Q: What chemical problem does a binder face on this DUF2190 domain-containing protein from Caulobacter?

A: It has to cover a helix and neighbouring strands where small alanines and greasy side chains lie among charges of both signs. All structures and binding effects here are computed, not measured.

Q: These are the starting sequences.

Target: MTIYSEARAAAIRLLAPVGSNPDAAGQVATLTYQPAGVYDPTTGGVTSPAPVVQTISGVEKAIKVDRVNGTTILAGDSEFVMSPVTTSGADVQLPDDLPLQATLELADGTVKAVVGPLQPKRPAGLLISATLQLRGAS

Binder, an 83-residue helical minibinder: SKKEVFKEMVEVIENLQENKEEMSDEEFREELKDEFEEVFDENGGFFAILRKVFIKALKSDVSPEDFDEFLDIMKEILEYIAN

Co-folded model of the target and the binder:
Amino acid sequence: MTIYSEARAAAIRLLAPVGSNPDAAGQVATLTYQPAGVYDPTTGGVTSPAPVVQTISGVEKAIKVDRVNGTTILAGDSEFVMSPVTTSGADVQLPDDLPLQATLELADGTVKAVVGPLQPKRPAGLLISATLQLRGAS
Amino acid sequence: SKKEVFKEMVEVIENLQENKEEMSDEEFREELKDEFEEVFDENGGFFAILRKVFIKALKSDVSPEDFDEFLDIMKEILEYIAN
Repeated sequence: MTIYSEARAAAIRLLAPVGSNPDAAGQVATLTYQPAGVYDPTTGGVTSPAPVVQTISGVEKAIKVDRVNGTTILAGDSEFVMSPVTTSGADVQLPDDLPLQATLELADGTVKAVVGPLQPKRPAGLLISATLQLRGAS
Repeated sequence: SKKEVFKEMVEVIENLQENKEEMSDEEFREELKDEFEEVFDENGGFFAILRKVFIKALKSDVSPEDFDEFLDIMKEILEYIAN
């Protein structure tokens, strides 16, 4: 048993949806991403898998002004620190590559683009949390 | 309140990290242990899971690098939920 398995248990409890346990601080959100297309040598074309849709939980925080650089981090960007499990308790499926065309729908119905590289915290191969950089459409 | 306890834990971590170069790894962990035990004792049993996680980590044989990574991960989570 590593200290990272204890950190994961704490992250699951703290980032769970508010109301699901006494310590939970998270909001429910819906993560959608489009997996990479698959080449089909029979047709010579690319077959697109169905989008992956997962109900997750976590906490959003505005990015501090001193981190804004005008290129990769824009004013108004936020970060969402997500639990390593879905709201049903299954391991979150995160792609090996950065997700393209990924979105996060927040609890209030606001939909934001997931931008930049995915930032998993996966010490020793154990996912403890991941951070999504979010950018509003407007 | 719970948010105030989380903020205090983050502050303890940050203050000790600022002075980390002036401490051995053993001194750093012992100071952190003393500060966290004070925070947990002042706030009763509502944080039993967090107490368990931090005290177990502080008593572990993990490398300084693994302990630092554990602290950084936990600090980030606590910081986000405290606001």

Each step mutates the parent sequence, the best binder so far. Does Val62Ser + Met74Asn + Tyr80His gain or lose affinity?

A: Neither; predicted affinity is about unchanged, so the parent stays. Ser62, in a loop, keeps valine's contact with target Ile3. In helix 4, Asn74 only grazes target Ala7, where methionine packed. His80 gives up tyrosine's hydrogen bond to target Glu79 but rests on the target's Val59, Lys61 and Val81.

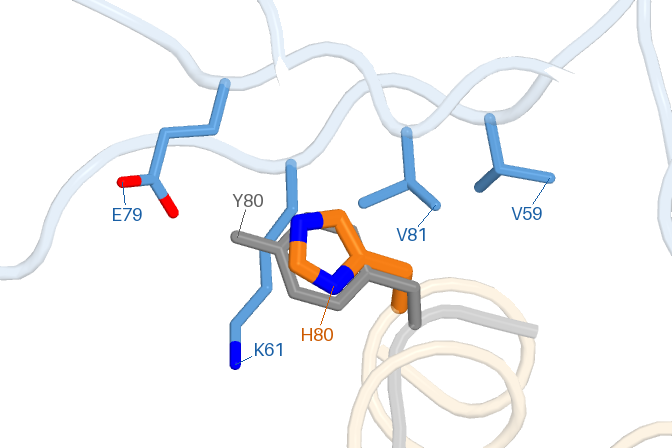
Tyr80His beside target Val59, Lys61, Glu79 and Val81, with the old side chain gray, the new one orange and target residues blue. The close-ups each come from a single predicted structure, whose polar contacts are dashed; the text counts only contacts that most of the models share.

Q: Is the binder worse after Glu79Asp?

A: No, it is predicted to bind about the same, and the mutation is not kept. The shorter acid in helix 4 still forms the salt bridge with target Lys61.

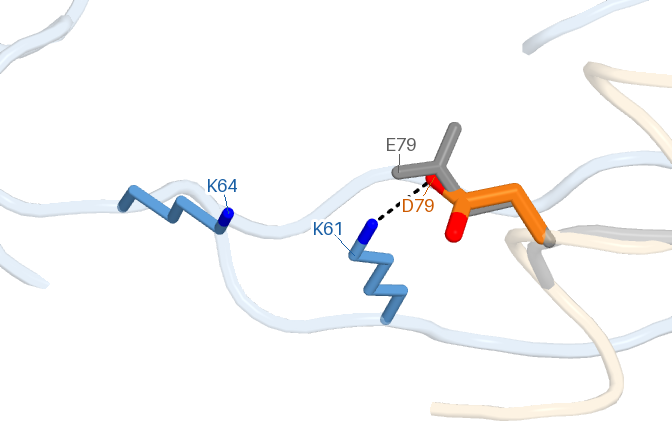
Glu79Asp with target Lys61 and Lys64.

Q: In which direction does Leu32Thr + Phe70Met push binding?

A: Downward, by prediction, so the parent stays. Position 32, in helix 2, has no steady target contact either way. In helix 4, Phe70 covered target Ile3 and Ala7, while methionine reaches only Ile3. Binder Glu76 also loses its hydrogen bond to target Thr131. Neither mutation can be singled out.

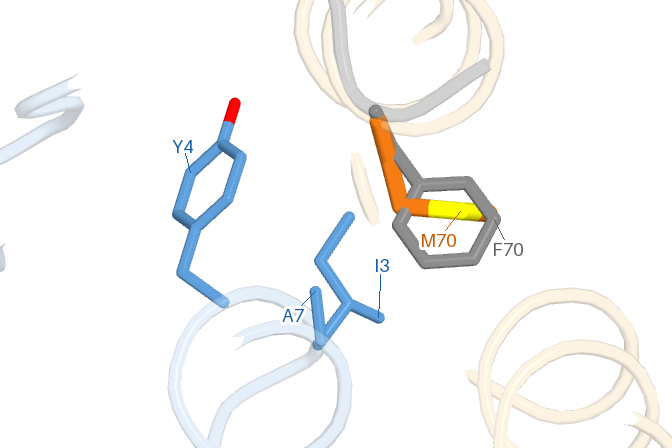
Phe70Met with target Ile3, Tyr4 and Ala7.

Q: Would dropping Phe46Met + Val53Ser mean missing a better binder?

A: Yes, it is predicted to bind better and becomes the parent sequence. In helix 3, Val53 lay against target Glu6; serine hydrogen-bonds to it, plausibly a better match for a carboxylate. Loop residue 46 goes from grazing target Asp23 to no steady contact, while binder Phe47 now packs there. The credit belongs to the pair.

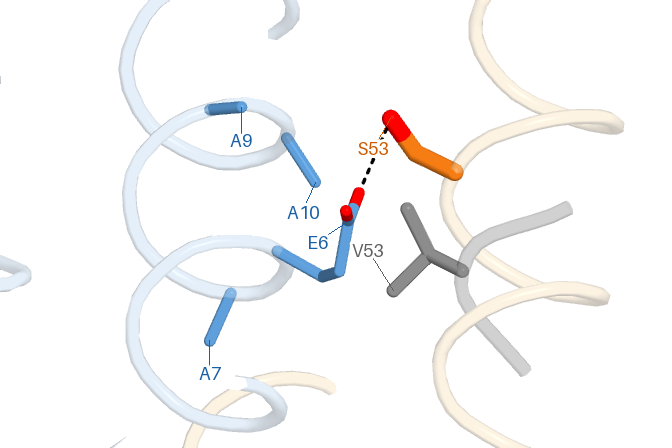
Val53Ser with target Glu6, Ala7, Ala9 and Ala10.

Q: Does Met74Val gain or lose affinity?

A: It loses predicted affinity and is set aside. Methionine lay across target Ala7 and Ala10, and valine makes no steady contact. Reaching such small side chains probably takes length.

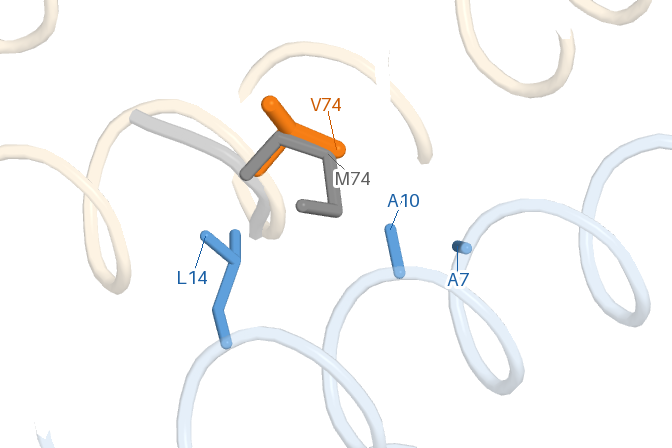
Met74Val with target Ala7, Ala10 and Leu14.

Q: Is the binder worse after Leu32Thr alone?

A: No, it is predicted to bind better, and Thr32 joins the parent sequence. Neither side chain holds a target contact, so the effect is presumably indirect. Binder Lys2 trades a hydrogen bond to the backbone of target Ala24 for a salt bridge with target Asp23, and binder Ser60 meets target Ile3.

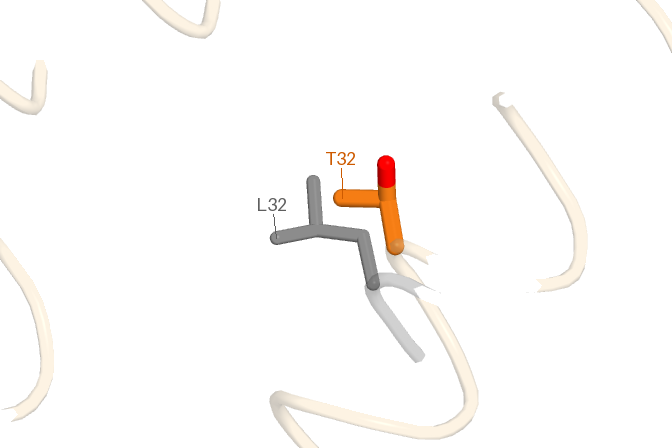
Leu32Thr, with no target residue close enough to draw.

Q: Which way does Ser53Asp + Lys56Asn push binding?

A: Downward in the prediction, so neither is kept. Asp53 pairs with target Arg13 but puts a negative charge beside target Glu6, where serine offered a hydrogen bond. One turn along, Asn56 cannot replace lysine's salt bridge to that glutamate. Both changes seem to leave the acid poorly partnered.

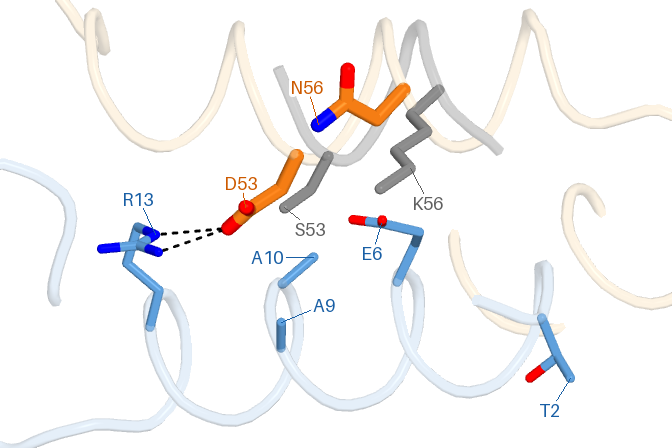
Ser53Asp + Lys56Asn with target Thr2, Glu6, Ala9, Ala10 and Arg13.

Q: I'm tempted to drop Met46Asp + Leu50Val + Tyr80Gly. Would I miss a better binder?

A: No, drop it; predicted binding declines. Residue 46 still only brushes target Asp23. In helix 3, Val50 keeps target Leu14 but loses Ala10. Glycine removes the ring that covered the target's Lys61, Glu79 and Val81, and is also a poor helix former. Lost packing is a likely cause.

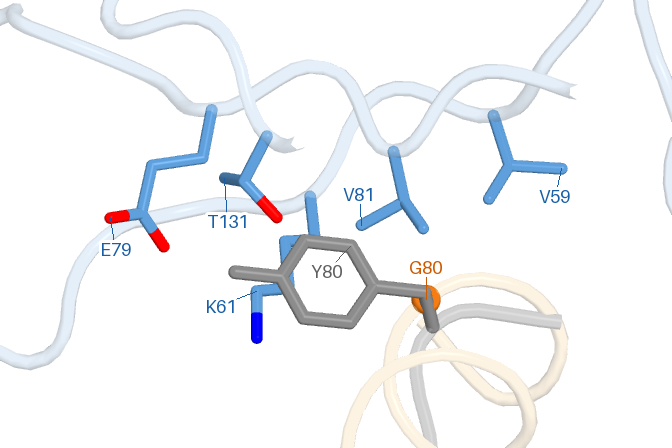
Tyr80Gly with target Val59, Lys61, Glu79, Val81 and Thr131.

Q: Does Phe47Tyr + Phe70Tyr + Ile77Asn gain or lose affinity?

A: It loses a great deal of predicted affinity, and the parent stays. Both tyrosines keep the contacts of the phenylalanines. In helix 4, Asn77 hydrogen-bonds to target Ser129 but abandons isoleucine's packing on target Ala11 and Leu15. A polar amide in that greasy patch is the main suspect, though it is not tested alone.

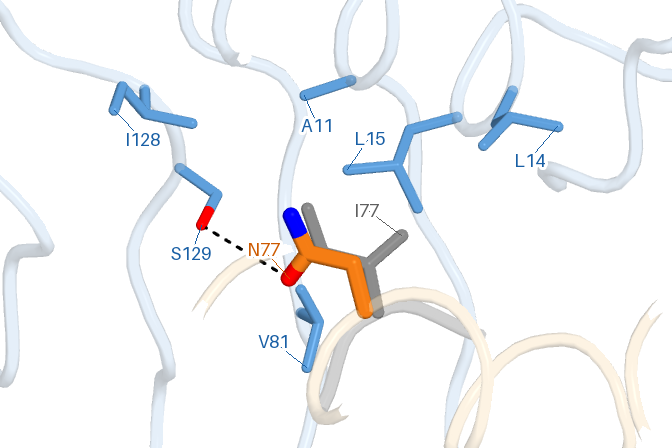
Ile77Asn with target Ala11, Leu14, Leu15, Val81, Ile128 and Ser129.

Q: Is the binder worse after Ser53Asp + Val62Ser?

A: Yes, it is predicted to bind worse and is discarded. Ser62 still touches target Ile3. Asp53 again bridges to target Arg13 while crowding Glu6 with like charge. Since Lys56 is retained this time, suspicion of the aspartate grows.

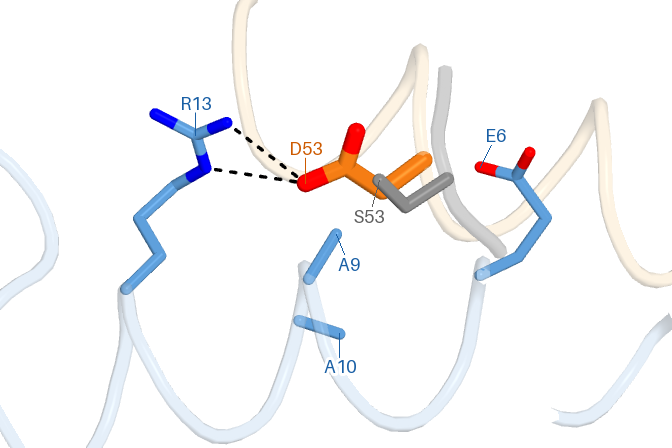
Ser53Asp with target Glu6, Ala9, Ala10 and Arg13.

Q: In which direction does Ile49Gly + Lys56Arg push binding?

A: Nowhere much; predicted binding stays put, as does the parent. In helix 3, Gly49 gives up most of isoleucine's contact with target Arg13. Arg56 lies against target Glu6 without lysine's salt bridge. Binder Leu50 gains a backbone hydrogen bond to target Asp23, which may partly compensate.

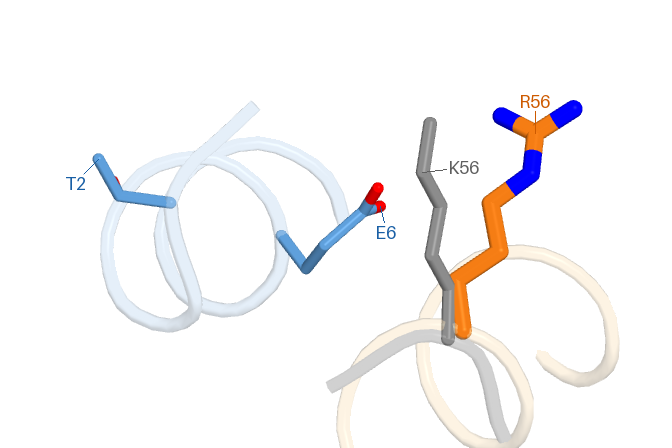
Lys56Arg with target Thr2 and Glu6.

Q: Would dropping Ile73Lys mean missing a better binder?

A: No, drop it; predicted binding falls steeply. From helix 4, isoleucine nestled against target Lys121, Pro123 and Ile128, and lysine keeps only Ile128. Binder Glu76 also loses its salt bridge to target Lys121. The mutation probably both spoils a nonpolar fit and brings positive charges together.

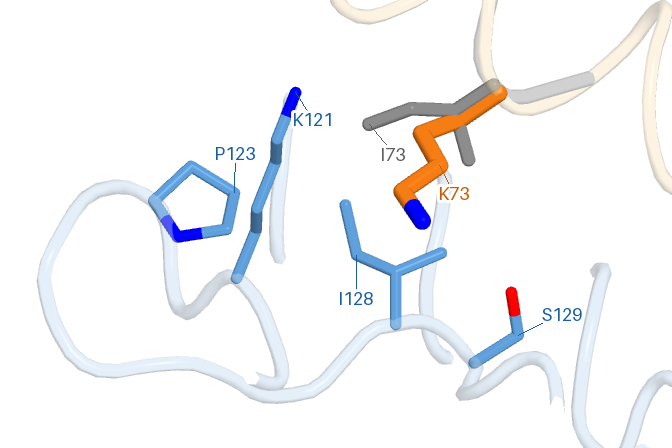
Ile73Lys with target Lys121, Pro123, Ile128 and Ser129.

Q: Does Ser53Val + Glu79Trp gain or lose affinity?

A: It loses affinity in the prediction and is not kept. Val53 packs against target Glu6 and Ala10 but cannot make serine's hydrogen bond. Trp79 leans on target Lys61, which the parent's glutamate only skims. The added packing may not repay the loss of polar groups beside charged partners.

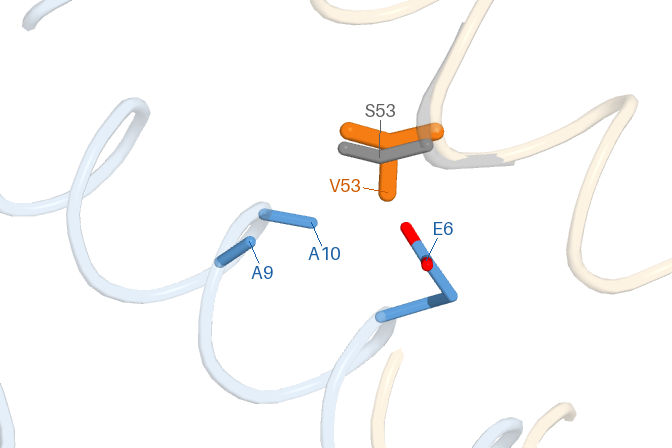
Ser53Val with target Glu6, Ala9 and Ala10.

Q: Is the binder worse after Val62Ser + Phe70Met + Tyr80Thr?

A: No, it is predicted to bind better, and all three enter the parent sequence. Ser62 and Met70 both touch target Ile3, though Met70 lets go of Ala7. Thr80 loses the hydrogen bond to target Glu79 but sits on the target's Val59, Lys61 and Val81, where its methyl group may suit the valines. Binder Ser53 shifts from target Glu6 to Ala10. Val62Ser and Phe70Met each appeared in losing combinations, so context may matter, and no single mutation earns the credit.

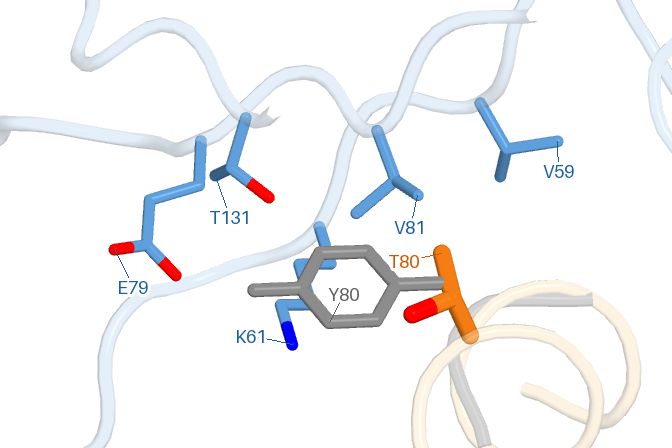
Tyr80Thr with target Val59, Lys61, Glu79, Val81 and Thr131.

Q: Which way does Ser53Asn + Glu69Val + Glu76Tyr push binding?

A: Predicted binding hardly moves, so the parent stays. Asn53 restores a hydrogen bond to target Glu6. In helix 4, Val69 packs on target Tyr4 and Pro123, which glutamate only grazed. Tyr76 trades salt bridges with target Lys61 and Lys121 for packing against them and hydrogen bonds to target Glu79 and Thr131. Gains and losses may cancel.

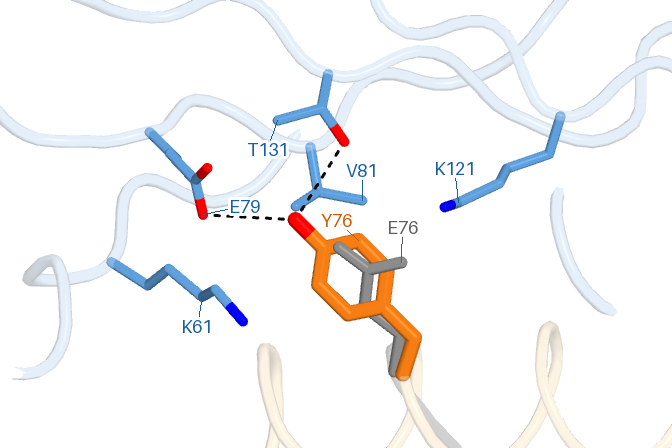
Glu76Tyr with target Lys61, Glu79, Val81, Lys121 and Thr131.

Q: If I drop Ile77Phe, do I miss a better binder?

A: No, drop it; predicted binding declines. The ring keeps target Ala11 and Leu14 but swaps Leu15 for Ala10, and binder Met74 loses target Ala7. Being hydrophobic is apparently not enough here; shape seems to count too.

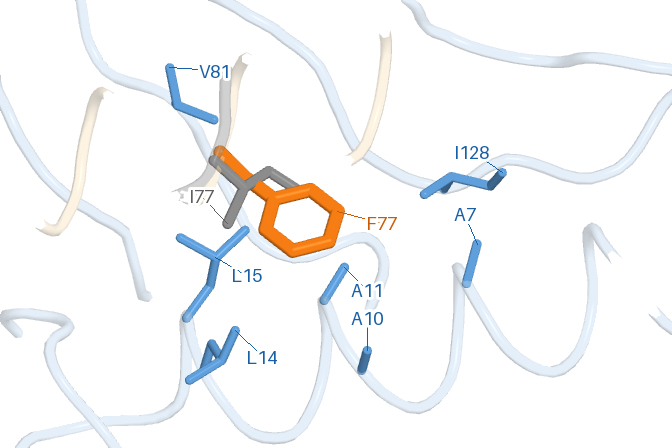
Ile77Phe with target Ala7, Ala10, Ala11, Leu14, Leu15, Val81 and Ile128.

Q: Does Phe47Tyr + Ala57Met + Ser60Pro gain or lose affinity?

A: It loses predicted affinity, and the parent stays. Met57 reaches target Glu6 and Ala7 better than alanine did, but Tyr47 loosens from target Asp23, and Pro60, in a loop, loses serine's contacts with target Thr2 and Ile3. Binder Leu50 and Ser53 both leave target Ala10, perhaps because the added bulk nudges helix 3 away.

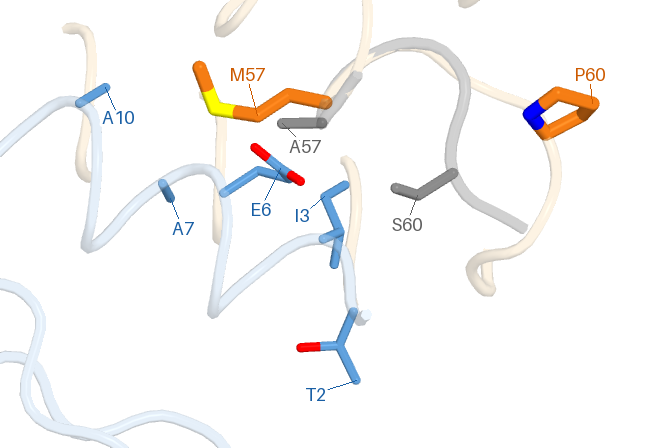
Ala57Met + Ser60Pro with target Thr2, Ile3, Glu6, Ala7 and Ala10.

Q: Is the binder worse after Phe6Met + Ile49Val + Ile77Tyr?

A: Yes, predicted binding is far worse, so none is kept. In helix 1, Met6 only brushes target Leu14, where phenylalanine packed. Val49 keeps target Arg13. Tyr77 holds target Ala11 but leaves Leu14 and Leu15 for Ile128 and Ser129. Uncovering those leucines is a plausible cause.

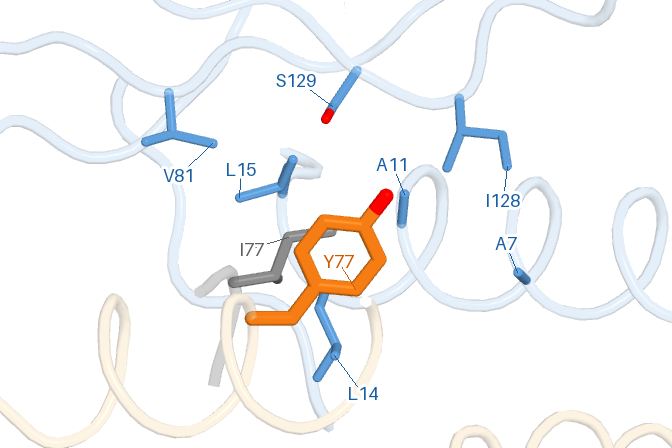
Ile77Tyr with target Ala7, Ala11, Leu14, Leu15, Val81, Ile128 and Ser129.

Q: In which direction does Ile49Leu + Glu69Ala + Ile73Val push binding?

A: Sharply downward, by prediction, and the parent stays. Leu49 keeps target Arg13, and residue 69 had little contact to lose. Val73, a carbon shorter than isoleucine, retains target Lys121 and Ile128 but loses Pro123, as Lys73 did. That suggests a tight fit, though the contacts don't fully explain so large a drop.

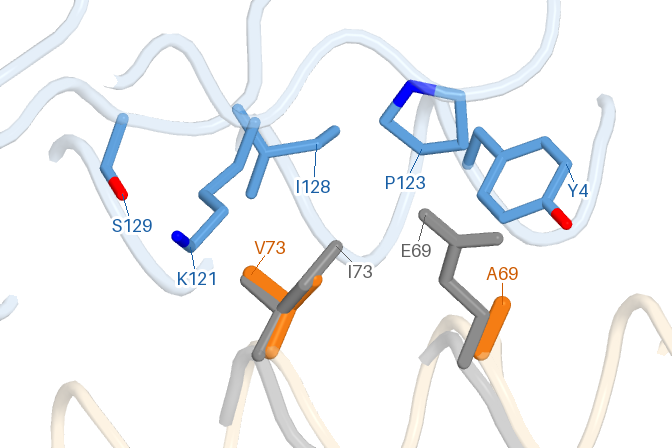
Ile73Val + Glu69Ala with target Tyr4, Lys121, Pro123, Ile128 and Ser129.

Q: Which design is best overall?

A: The one carrying Leu32Thr + Phe46Met + Val53Ser + Val62Ser + Phe70Met + Tyr80Thr. It is predicted to bind far better than the start, with a confidently modelled interface.

Its sequence: SKKEVFKEMVEVIENLQENKEEMSDEEFREETKDEFEEVFDENGGMFAILRKSFIKALKSDSSPEDFDEMLDIMKEILETIAN

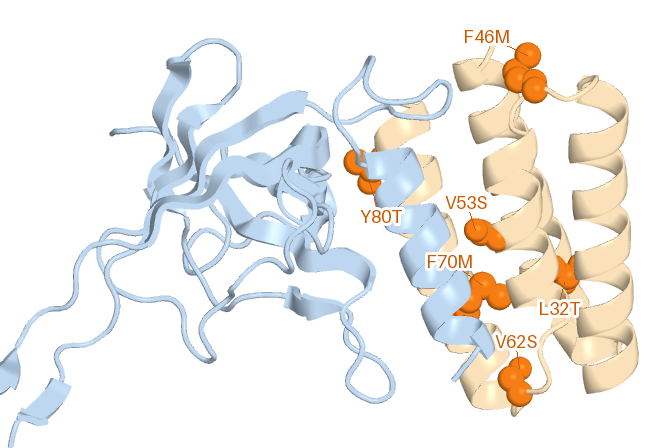
The final complex, target pale blue and binder pale orange, with side chains that differ from the start as orange spheres.

Q: What does this target want from a binder?

A: The predictions favor a closely fitted nonpolar face on helix 4: Ile73 against target Lys121, Pro123 and Ile128, Met74 reaching target Ala7, and Ile77 on target Ala11, Leu14 and Leu15. Binder Phe6 and Leu50 help cover Leu14.

Around that core, the favored design pairs binder Lys56 with target Glu6, binder Glu76 with target Lys61 and Lys121, and binder Asp66 with target Tyr4, although the salt bridges can be traded in some combinations. It has small, neutral, polar side chains at binder positions 53 and 80, and Thr32 away from the interface.

The predictions disfavor lysine at 73, valine at 74 and phenylalanine at 77. On the weaker evidence of combined mutations, they also argue against shortening 73, polar groups at 77, glycine at 80 and an acid at 53 beside target Glu6.